# Mutating a nanobody against a putative anti-sigma factor

The target is a putative anti-sigma regulatory factor, a serine/threonine protein kinase from Caldicellulosiruptor, possibly just one domain of it. The site is largely helical, with a hydrophobic patch bordered by acidic and polar residues.

Target sequence: MDQIMLTIPPKAEYIMVVRLTLSGIAARAGFDFETIEDLKMAISEVFNLFEIEKLKREVFLEFNVTDAYLDIKIFVPDGEMVDNEFAKMILQTLIDEAEFERTEEGHRVKIKKFHRGV

Starting nanobody: QVQLVESGGGLVQAGDSLRLSCAASGLYGGRYRMGWFRQAPGREREFVASILSSGRIIYGTDSVKGRFAISRDNAKNTMYLQMNSLKPEDTAVYYCAASPEDPEPPRDEYWGQGTQVTVSS

The two are predicted to dock like this:
């Protein structure tokens, strides 16, 4: 299992950096183009749900890569999840597992995509 | 300012087809994804299908894949849902929705008022 960590300022312009990082990780892990596009869209929807530009603290991402899956843990240290039904449903459709947890430290989101077996 | 208006709902029999339309106004500039959602009585709203500005289509459930086809006519600012081989479980209020596609603000979601589709046995 390979683990890659990324910290970004709470600014919407850095969502593109997250998408590019995710693309590189997923491509190297052997995901096909359509799946990589799905993952990029899903990660953008997570940031839409939290309105990242309104946060005061840095956001942490943890990419975990195995032969079986890619998972992404997103730690949002403050703010609230907005009621954005379109975004939430698209996110849940594009990935295999999505978990949203409110903690005392903020929010933890885990999204996971399995390999289709090759 | 943004307005989405659904039409084409009605009462049909199982196996029939219907075509829903969503006329959009006020979606100027930027890239917008559009989609169809449905809500049956006593159930939560369900994602049916979405079409991106690129033309890529995302289906919400396998039960509609192959039976429903989403499309958009950018010249008319209109999205369509062609529903074939309708089943009683497709009975619901169908909602049109649109949202900016880019991850930057604005992030507003726009919803229509809904159109009823009823499929009898």
């Amino acid at each position: 299992m390979d683990q890659i960590m990324l910290t970004i300022p709470p600014k919407a312009e850095y969502i593109m950096v997250v998408r590019l990082t995710l693309s590189g990780i997923a491509a190297r892990a052997g995901f096909d183009f359509e799946t990589i596009e799905d993952l990029k869209m899903a990660i953008s929807e997570v940031f839409n749900l939290f309105e990242i530009e309104k946060l005061k603290r840095e956001v942490f991402l943890e990419f975990n890569v195995t032969d079986a899956y890619l998972d992404i843990k997103i730690f949002v240290p403050d703010g609230e999840m907005v009621d954005n039904e379109f975004a939430k449903m698209i996110l849940q459709t594009l990935i295999d597992e999505a978990e949203f947890e409110r903690t005392e430290e903020g929010h933890r989101v885990k999204i996971k995509k399995f390999h289709r077996g090759v | 300012q943004v307005q989405l208006v659904e039409s084409g709902g009605g009462l049909v029999q199982a196996g029939d087809s219907l075509r829903l339309s969503c006329a959009a106004s006020g979606l100027y500039g930027g890239r917008y994804r559009m989609g169809w959602f449905r809500q049956a009585p006593g159930r939560e709203r369900e994602f049916v299908a979405s079409i991106l500005s690129s033309g890529r289509i995302i289906y919400g459930t396998d039960s509609v894949k192959g039976r429903f086809a989403i499309s958009r006519d950018n010249a008319k600012n209109t999205m369509y849902l062609q529903m074939n081989s309708l089943k009683p479980e497709d009975t619901a209020v169908y909602y049109c929705a649109a949202s900016p596609e880019d991850p930057e603000p604005p992030r507003d979601e726009y919803w229509g008022q809904g159109t009823q589709v009823t499929v009898s046995s």

All structures and binding changes here come from computer prediction, not from laboratory measurement. Residues are numbered sequentially along each chain, without an antibody numbering scheme.

Each variant carries two mutations and is compared with the template, the best design so far. Mutated residues always belong to the nanobody, and the residues they contact belong to the target.

## Serine 50 to isoleucine, arginine 56 to serine

In CDR2, Ser50 rests against the target's Phe86, while Arg56 forms salt bridges with Glu34 and Asp38. Basically, the mutations push predicted binding downward.

Ile50 adds contact with Ile90, but Ser56 reaches nothing consistently. The extra hydrophobic packing probably cannot repay the lost charge pairing.

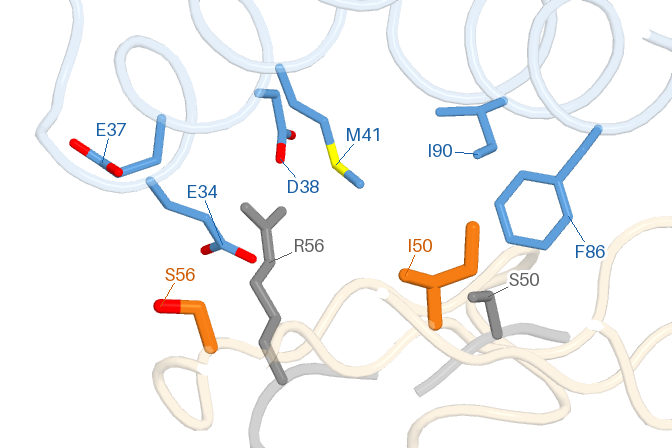
Serine 50 to isoleucine and arginine 56 to serine, with old side chains gray, new ones orange, and target residues including Glu34, Asp38 and Phe86 blue. Only one of the repeated predictions is pictured each time, with dashes for its possible hydrogen bonds; the description keeps to bonds found in a majority of the models.

## Arginine 33 to tryptophan, alanine 98 to isoleucine

Arg33 in CDR1 pairs with the target's Glu45 and lies against Phe86, which Ala98 in CDR3 only grazes. In terms of predicted binding, this variant is inferior to the template.

Trp33 meets Phe86 and Ile90 but gives up the salt bridge, and Ile98 adds nothing. The pose shifts and other hydrophobic contacts disappear, suggesting that the added bulk fits poorly.

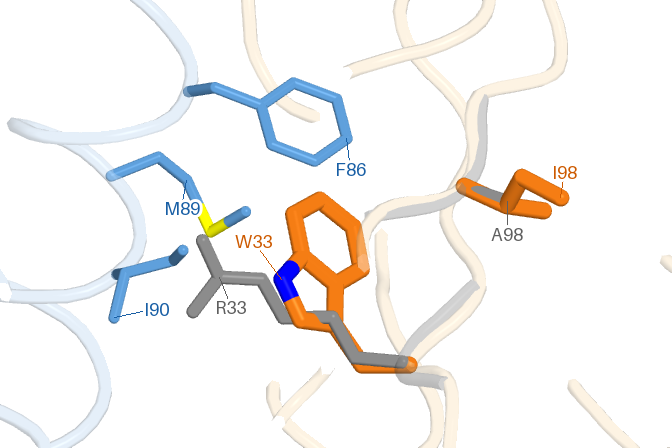
Arginine 33 to tryptophan and alanine 98 to isoleucine near target Phe86, Met89 and Ile90, with the old binder laid onto the new pose.

## Leucine 52 to phenylalanine, serine 99 to tyrosine

Leu52 in CDR2 touches the target's Met41, and Ser99 in CDR3 touches Phe86. As a result of these mutations, predicted affinity decreases sharply.

Phe52 keeps Met41, and Tyr99 gains hydrogen bonds to Asn84 and the Asn48 backbone. However, the nanobody's Ser50 and Ile58 lose hydrophobic contacts, so the larger rings may disturb neighboring packing.

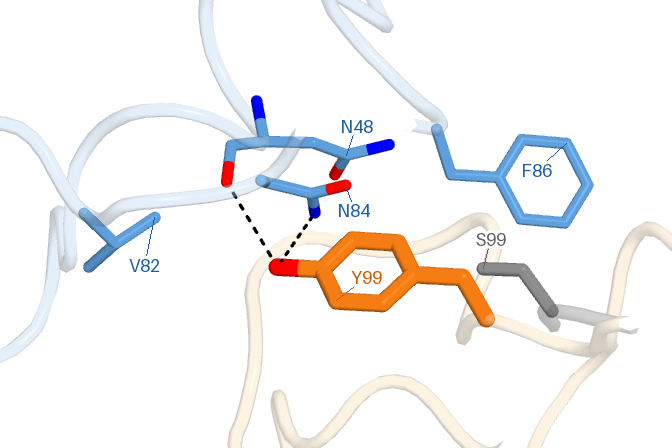
Serine 99 to tyrosine beside target Asn48, Asn84 and Phe86.

## Isoleucine 58 to leucine, proline 105 to glycine

Ile58 in CDR2 sits against the target's Met41 and Leu94, and Pro105 in CDR3 against Glu53. Following the mutations, the modelled complex shows essentially unchanged binding.

Leu58 trades Met41 for Ile90 and Thr93, both of which the nanobody's Phe47 loses. Gly105 has no lasting contact. Packing seems merely redistributed, and the template stays.

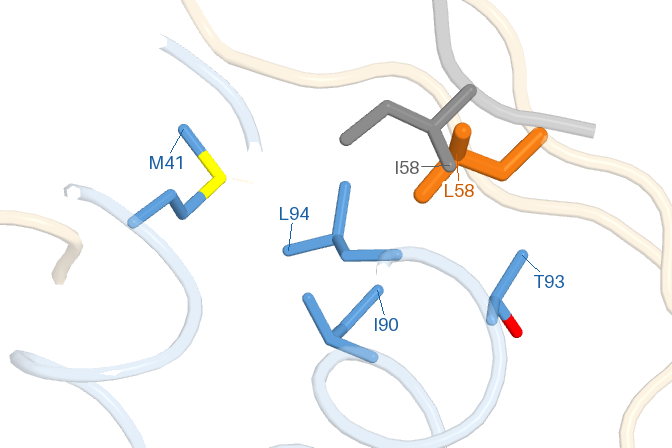
Isoleucine 58 to leucine among target Met41, Ile90, Thr93 and Leu94.

## Leucine 52 to phenylalanine, proline 100 to threonine

Leu52 contacts the target's Met41, while Pro100 in CDR3 has no regular partner. The pair pushes predicted binding upward, and this variant becomes the template.

Phe52 spans Met41 and Ile90, and Thr100 brushes Asn48. Broader packing or a less constrained loop could be responsible. Since Phe52 is tolerated here, Tyr99 is the likelier cause of the earlier drop.

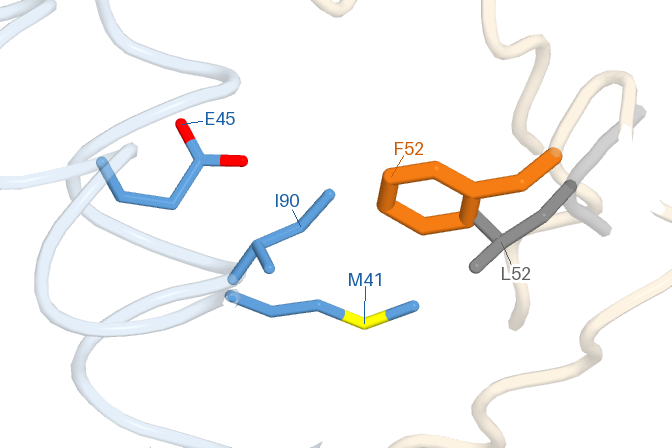
Leucine 52 to phenylalanine near target Met41, Glu45 and Ile90.

## Proline 103 to glycine, glutamate 109 to aspartate

In this template's CDR3, Pro103 lies against the target's Ile15, Ser44 and Phe47. Glu109 touches Asn84 and Phe86 and hydrogen-bonds to the backbone of Glu85 and Phe86. For binding the target, the variant is predicted to be superior, and both mutations carry forward.

Gly103 makes only light contact, while Asp109 keeps the glutamate's interactions. The nanobody's Ser99, Thr100 and Arg107 gain hydrogen bonds to Asn84, Asn48 and the Phe50 backbone, respectively. A shorter acid and a more flexible loop may together seat CDR3 better.

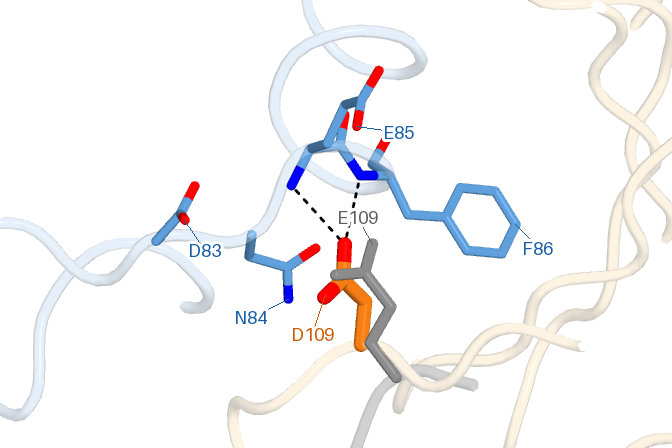
Glutamate 109 to aspartate beside target Asp83, Asn84, Glu85 and Phe86.

## Alanine 97 to leucine, arginine 107 to glycine

Ala97 in CDR3 touches the target's Phe86. Arg107 hydrogen-bonds to the backbone of target Phe47 and Phe50, pairs with Glu53, and contacts Asn48, Glu51 and Asn84. With these mutations, computed affinity falls steeply.

Leu97 still touches Phe86, but Gly107 offers only backbone hydrogen bonds to Glu51 and Asn84. Losing the arginine's network is the likely cost, although crowding by leucine may contribute.

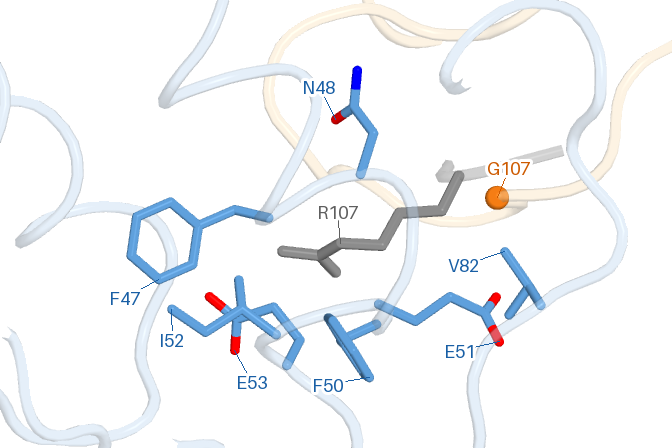
Arginine 107 to glycine near target Phe47, Asn48, Phe50 and Glu53.

## Arginine 107 to serine, aspartate 109 to glutamate

Arg107 holds the same network, and Asp109 bonds to the target backbone at Glu85 and Phe86. Following these mutations, the complex shows impaired predicted binding.

Ser107 bonds to the Asn48 backbone but cannot replace the salt bridge. Glu109 keeps its backbone bonds while bringing its negative charge near Asp83. Both changes plausibly hurt.

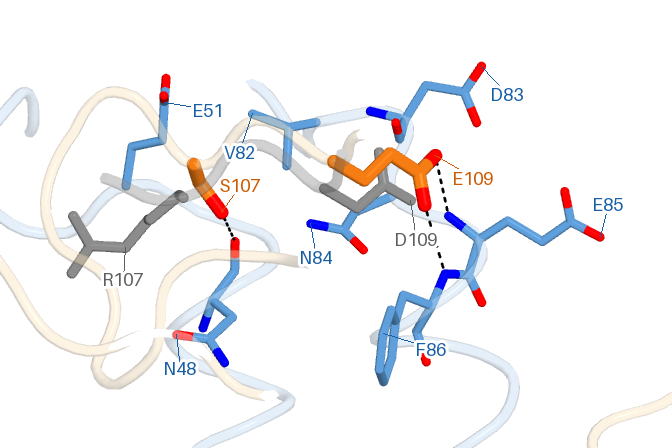
Arginine 107 to serine and aspartate 109 to glutamate near target Asn48, Asp83 and Glu85.

## Arginine 33 to glutamine, glycine 103 to proline

Arg33 contacts the target's Glu45 and Phe86, and Gly103 skims Ile15, Ser44, Phe47 and Asn48. The mutations leave predicted binding about where it was, so the template stays.

Gln33 hydrogen-bonds to Glu45 and retains Phe86, so a neutral donor may suffice here. Pro103 packs more fully than glycine. Its apparent harmlessness hints that Asp109 drove the earlier gain, though neither mutation is tested alone.

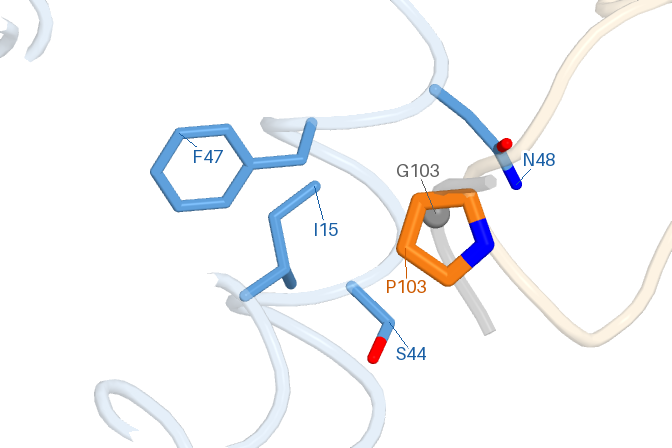
Glycine 103 to proline against target Ile15, Ser44, Phe47 and Asn48.

## Phenylalanine 52 to serine, arginine 107 to methionine

Phe52 rests on the target's Met41, while Arg107 engages Glu53 and the nearby backbone. In predicted binding, this variant is inferior to the template.

Ser52 loses Met41. Met107 lies along Asn48 and Glu51 but lacks arginine's charge and side-chain hydrogen bonds, so length alone seems insufficient.

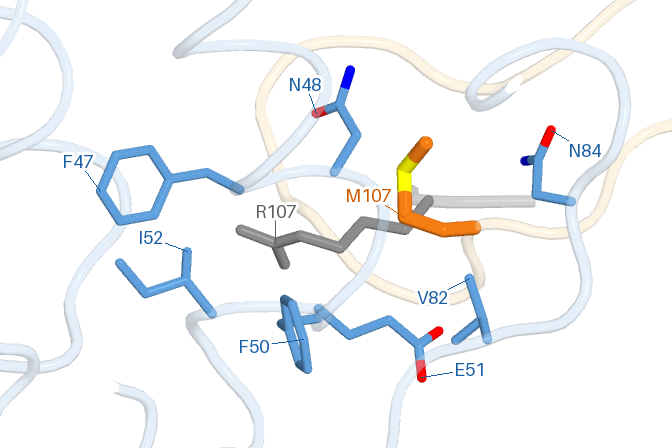
Arginine 107 to methionine near target Asn48, Phe50 and Glu51.

## Proline 105 to lysine, arginine 107 to lysine

Pro105 lightly touches the target's Ala12 and Glu53, the latter being Arg107's salt-bridge partner. As a result of the two lysines, predicted affinity decreases.

Lys105 finds no stable partner, and Lys107 keeps only Asn48 packing and a backbone bond to Asn84. Positive charge apparently cannot replace arginine's branched tip, which donates several hydrogen bonds at once.

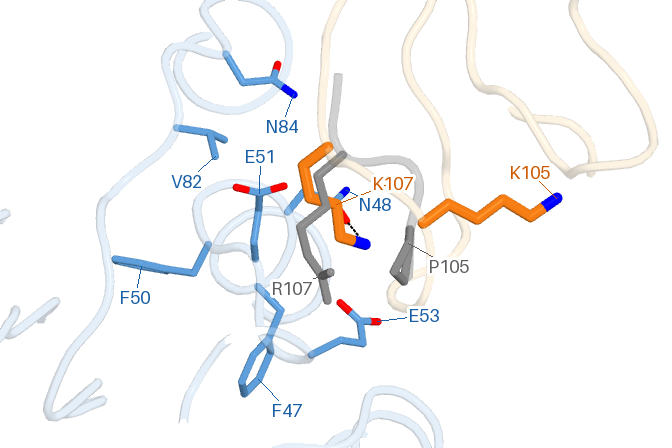
Proline 105 and arginine 107 to lysine near target Asn48, Glu53 and Asn84.

## Phenylalanine 52 to tyrosine, aspartate 102 to isoleucine

Phe52 contacts the target's Met41, and Asp102 in CDR3 grazes Ile15 and Ser44. After these mutations, the modelled complex shows impaired binding.

Tyr52 adds a hydrogen bond to Glu45, and Ile102 packs against Ile15 and Ser44. The nanobody's Arg107 loses its packing on Phe50, but the contacts do not clearly explain the decline.

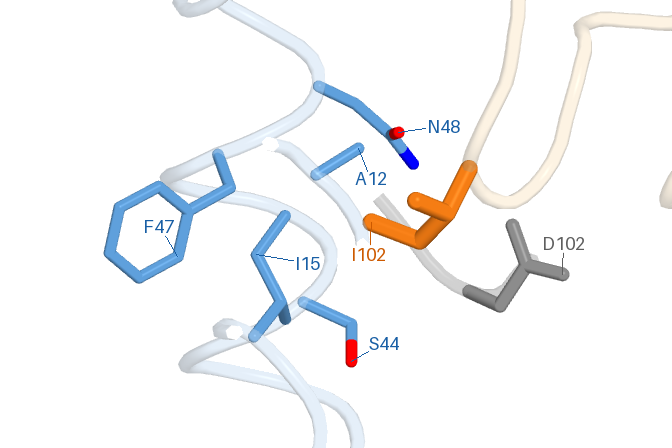
Aspartate 102 to isoleucine near target Ala12, Ile15 and Ser44.

## Serine 99 to asparagine, arginine 107 to glycine

Ser99 hydrogen-bonds to the target's Asn84 and touches Phe86, while Arg107 reaches Glu53 and the Phe47 and Phe50 backbone. Together, the mutations push predicted binding far downward.

Asn99 loses the hydrogen bond, and Gly107 retains only its backbone bond to Asn84. CDR3 probably forfeits two supports at once.

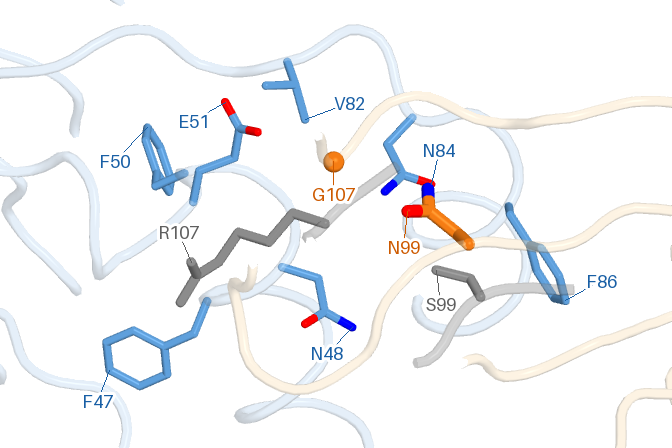
Serine 99 to asparagine and arginine 107 to glycine near target Phe50, Asn84 and Phe86.

## Phenylalanine 52 to valine, aspartate 102 to asparagine

Again Phe52 starts against the target's Met41, and Asp102 at the fringe of Ile15 and Ser44. In terms of binding, the variant is predicted to be superior, and it becomes the template.

Val52 keeps Met41, so a ring appears unnecessary. Asn102 additionally brushes Arg19, and the nanobody's Pro105 and Arg107 gain packing on Ala12 and Val82. Removing a negative charge may suit this acidic target, but the variant with neutral Ile102 fared worse, so the cause remains uncertain.

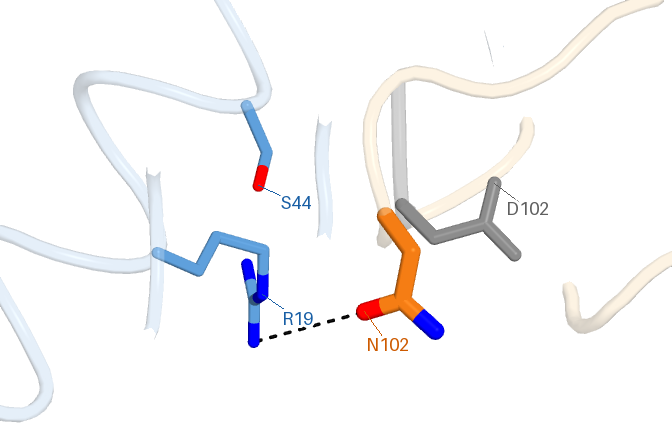
Aspartate 102 to asparagine beside target Arg19 and Ser44.

## Arginine 56 to tyrosine, arginine 107 to serine

Arg56 pairs with the target's Glu34 and Asp38 and touches Glu37. Arg107 retains Glu53 and its backbone partners. As a result of the mutations, expected affinity decreases.

Tyr56 hydrogen-bonds to Asp38 and meets Glu37 and Met41, while Ser107 bonds to the Asn48 backbone. These neutral interactions seem poor substitutes for salt bridges.

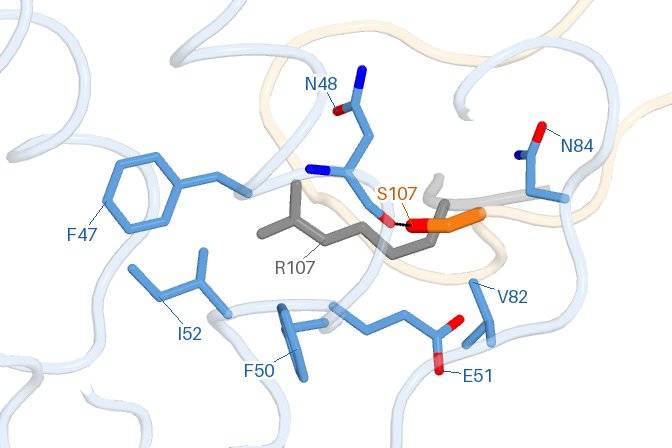
Arginine 107 to serine near target Asn48, Glu51 and Asn84.

## Asparagine 102 to serine, glycine 103 to leucine

Asn102 and Gly103 lightly contact the target surface around Ile15 and Ser44. Following the mutations, the complex shows severely impaired predicted binding.

Ser102 only grazes Asn48, and Leu103 packs on Ile15. The nanobody's Ser99 and Thr100 lose hydrogen bonds to Asn84 and Asn48, suggesting that the bulky leucine may unsettle the loop.

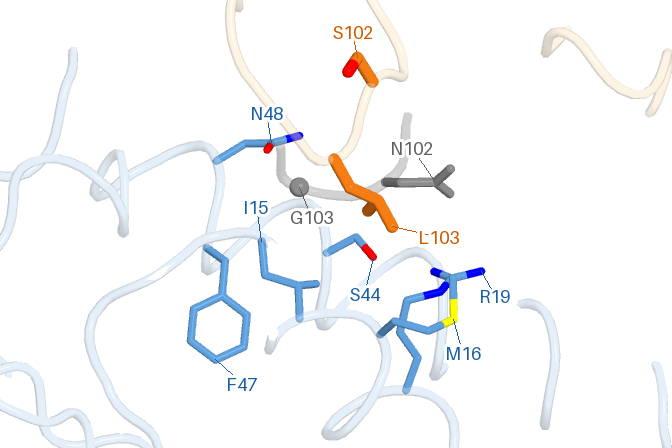
Asparagine 102 to serine and glycine 103 to leucine near target Ile15, Arg19 and Ser44.

## The resulting design

The best design carries Val52, Thr100, Asn102, Gly103 and Asp109. It is predicted to bind far better than the starting nanobody, with a confidently modelled interface.

Final sequence: QVQLVESGGGLVQAGDSLRLSCAASGLYGGRYRMGWFRQAPGREREFVASIVSSGRIIYGTDSVKGRFAISRDNAKNTMYLQMNSLKPEDTAVYYCAASTENGEPPRDDYWGQGTQVTVSS

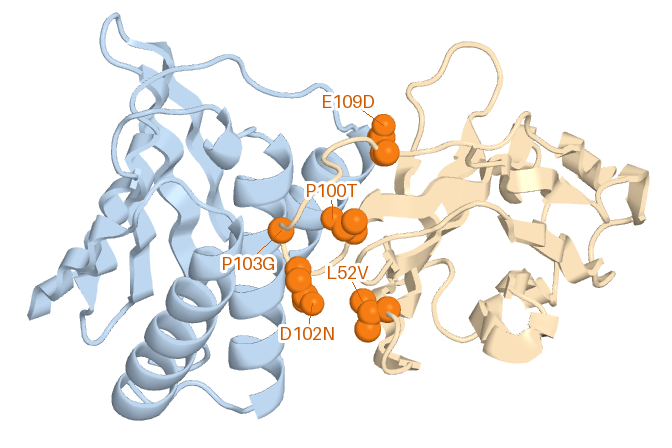
The final complex, with the target pale blue, the nanobody pale orange, and side chains that differ from the start as orange spheres.

## What this target wants

The predictions favor enclosing the target's Phe86 with the nanobody's framework Phe37 and Trp111 and its small Ser50, Ala97 and Ser99. The nanobody's Phe47, Ile58 and a hydrophobic residue at 52 cover the neighboring patch of Met41, Met89, Ile90 and Leu94.

Around that core, they favor nanobody arginines: Arg56 for the target's Glu34 and Asp38, and Arg107 for Glu53 and the adjacent backbone. Every variant replacing either is predicted to bind worse. Nanobody position 33 suits a donor for Glu45, either arginine or glutamine. In CDR3, Thr100 bonds to Asn48, and the short Asp109 reaches the target backbone without crowding Asp83.

The predictions disfavor extra bulk around the target's Phe86, a large side chain at nanobody position 103, and trading salt bridges for packing. Because all mutations come in pairs, these preferences for individual positions remain inferences.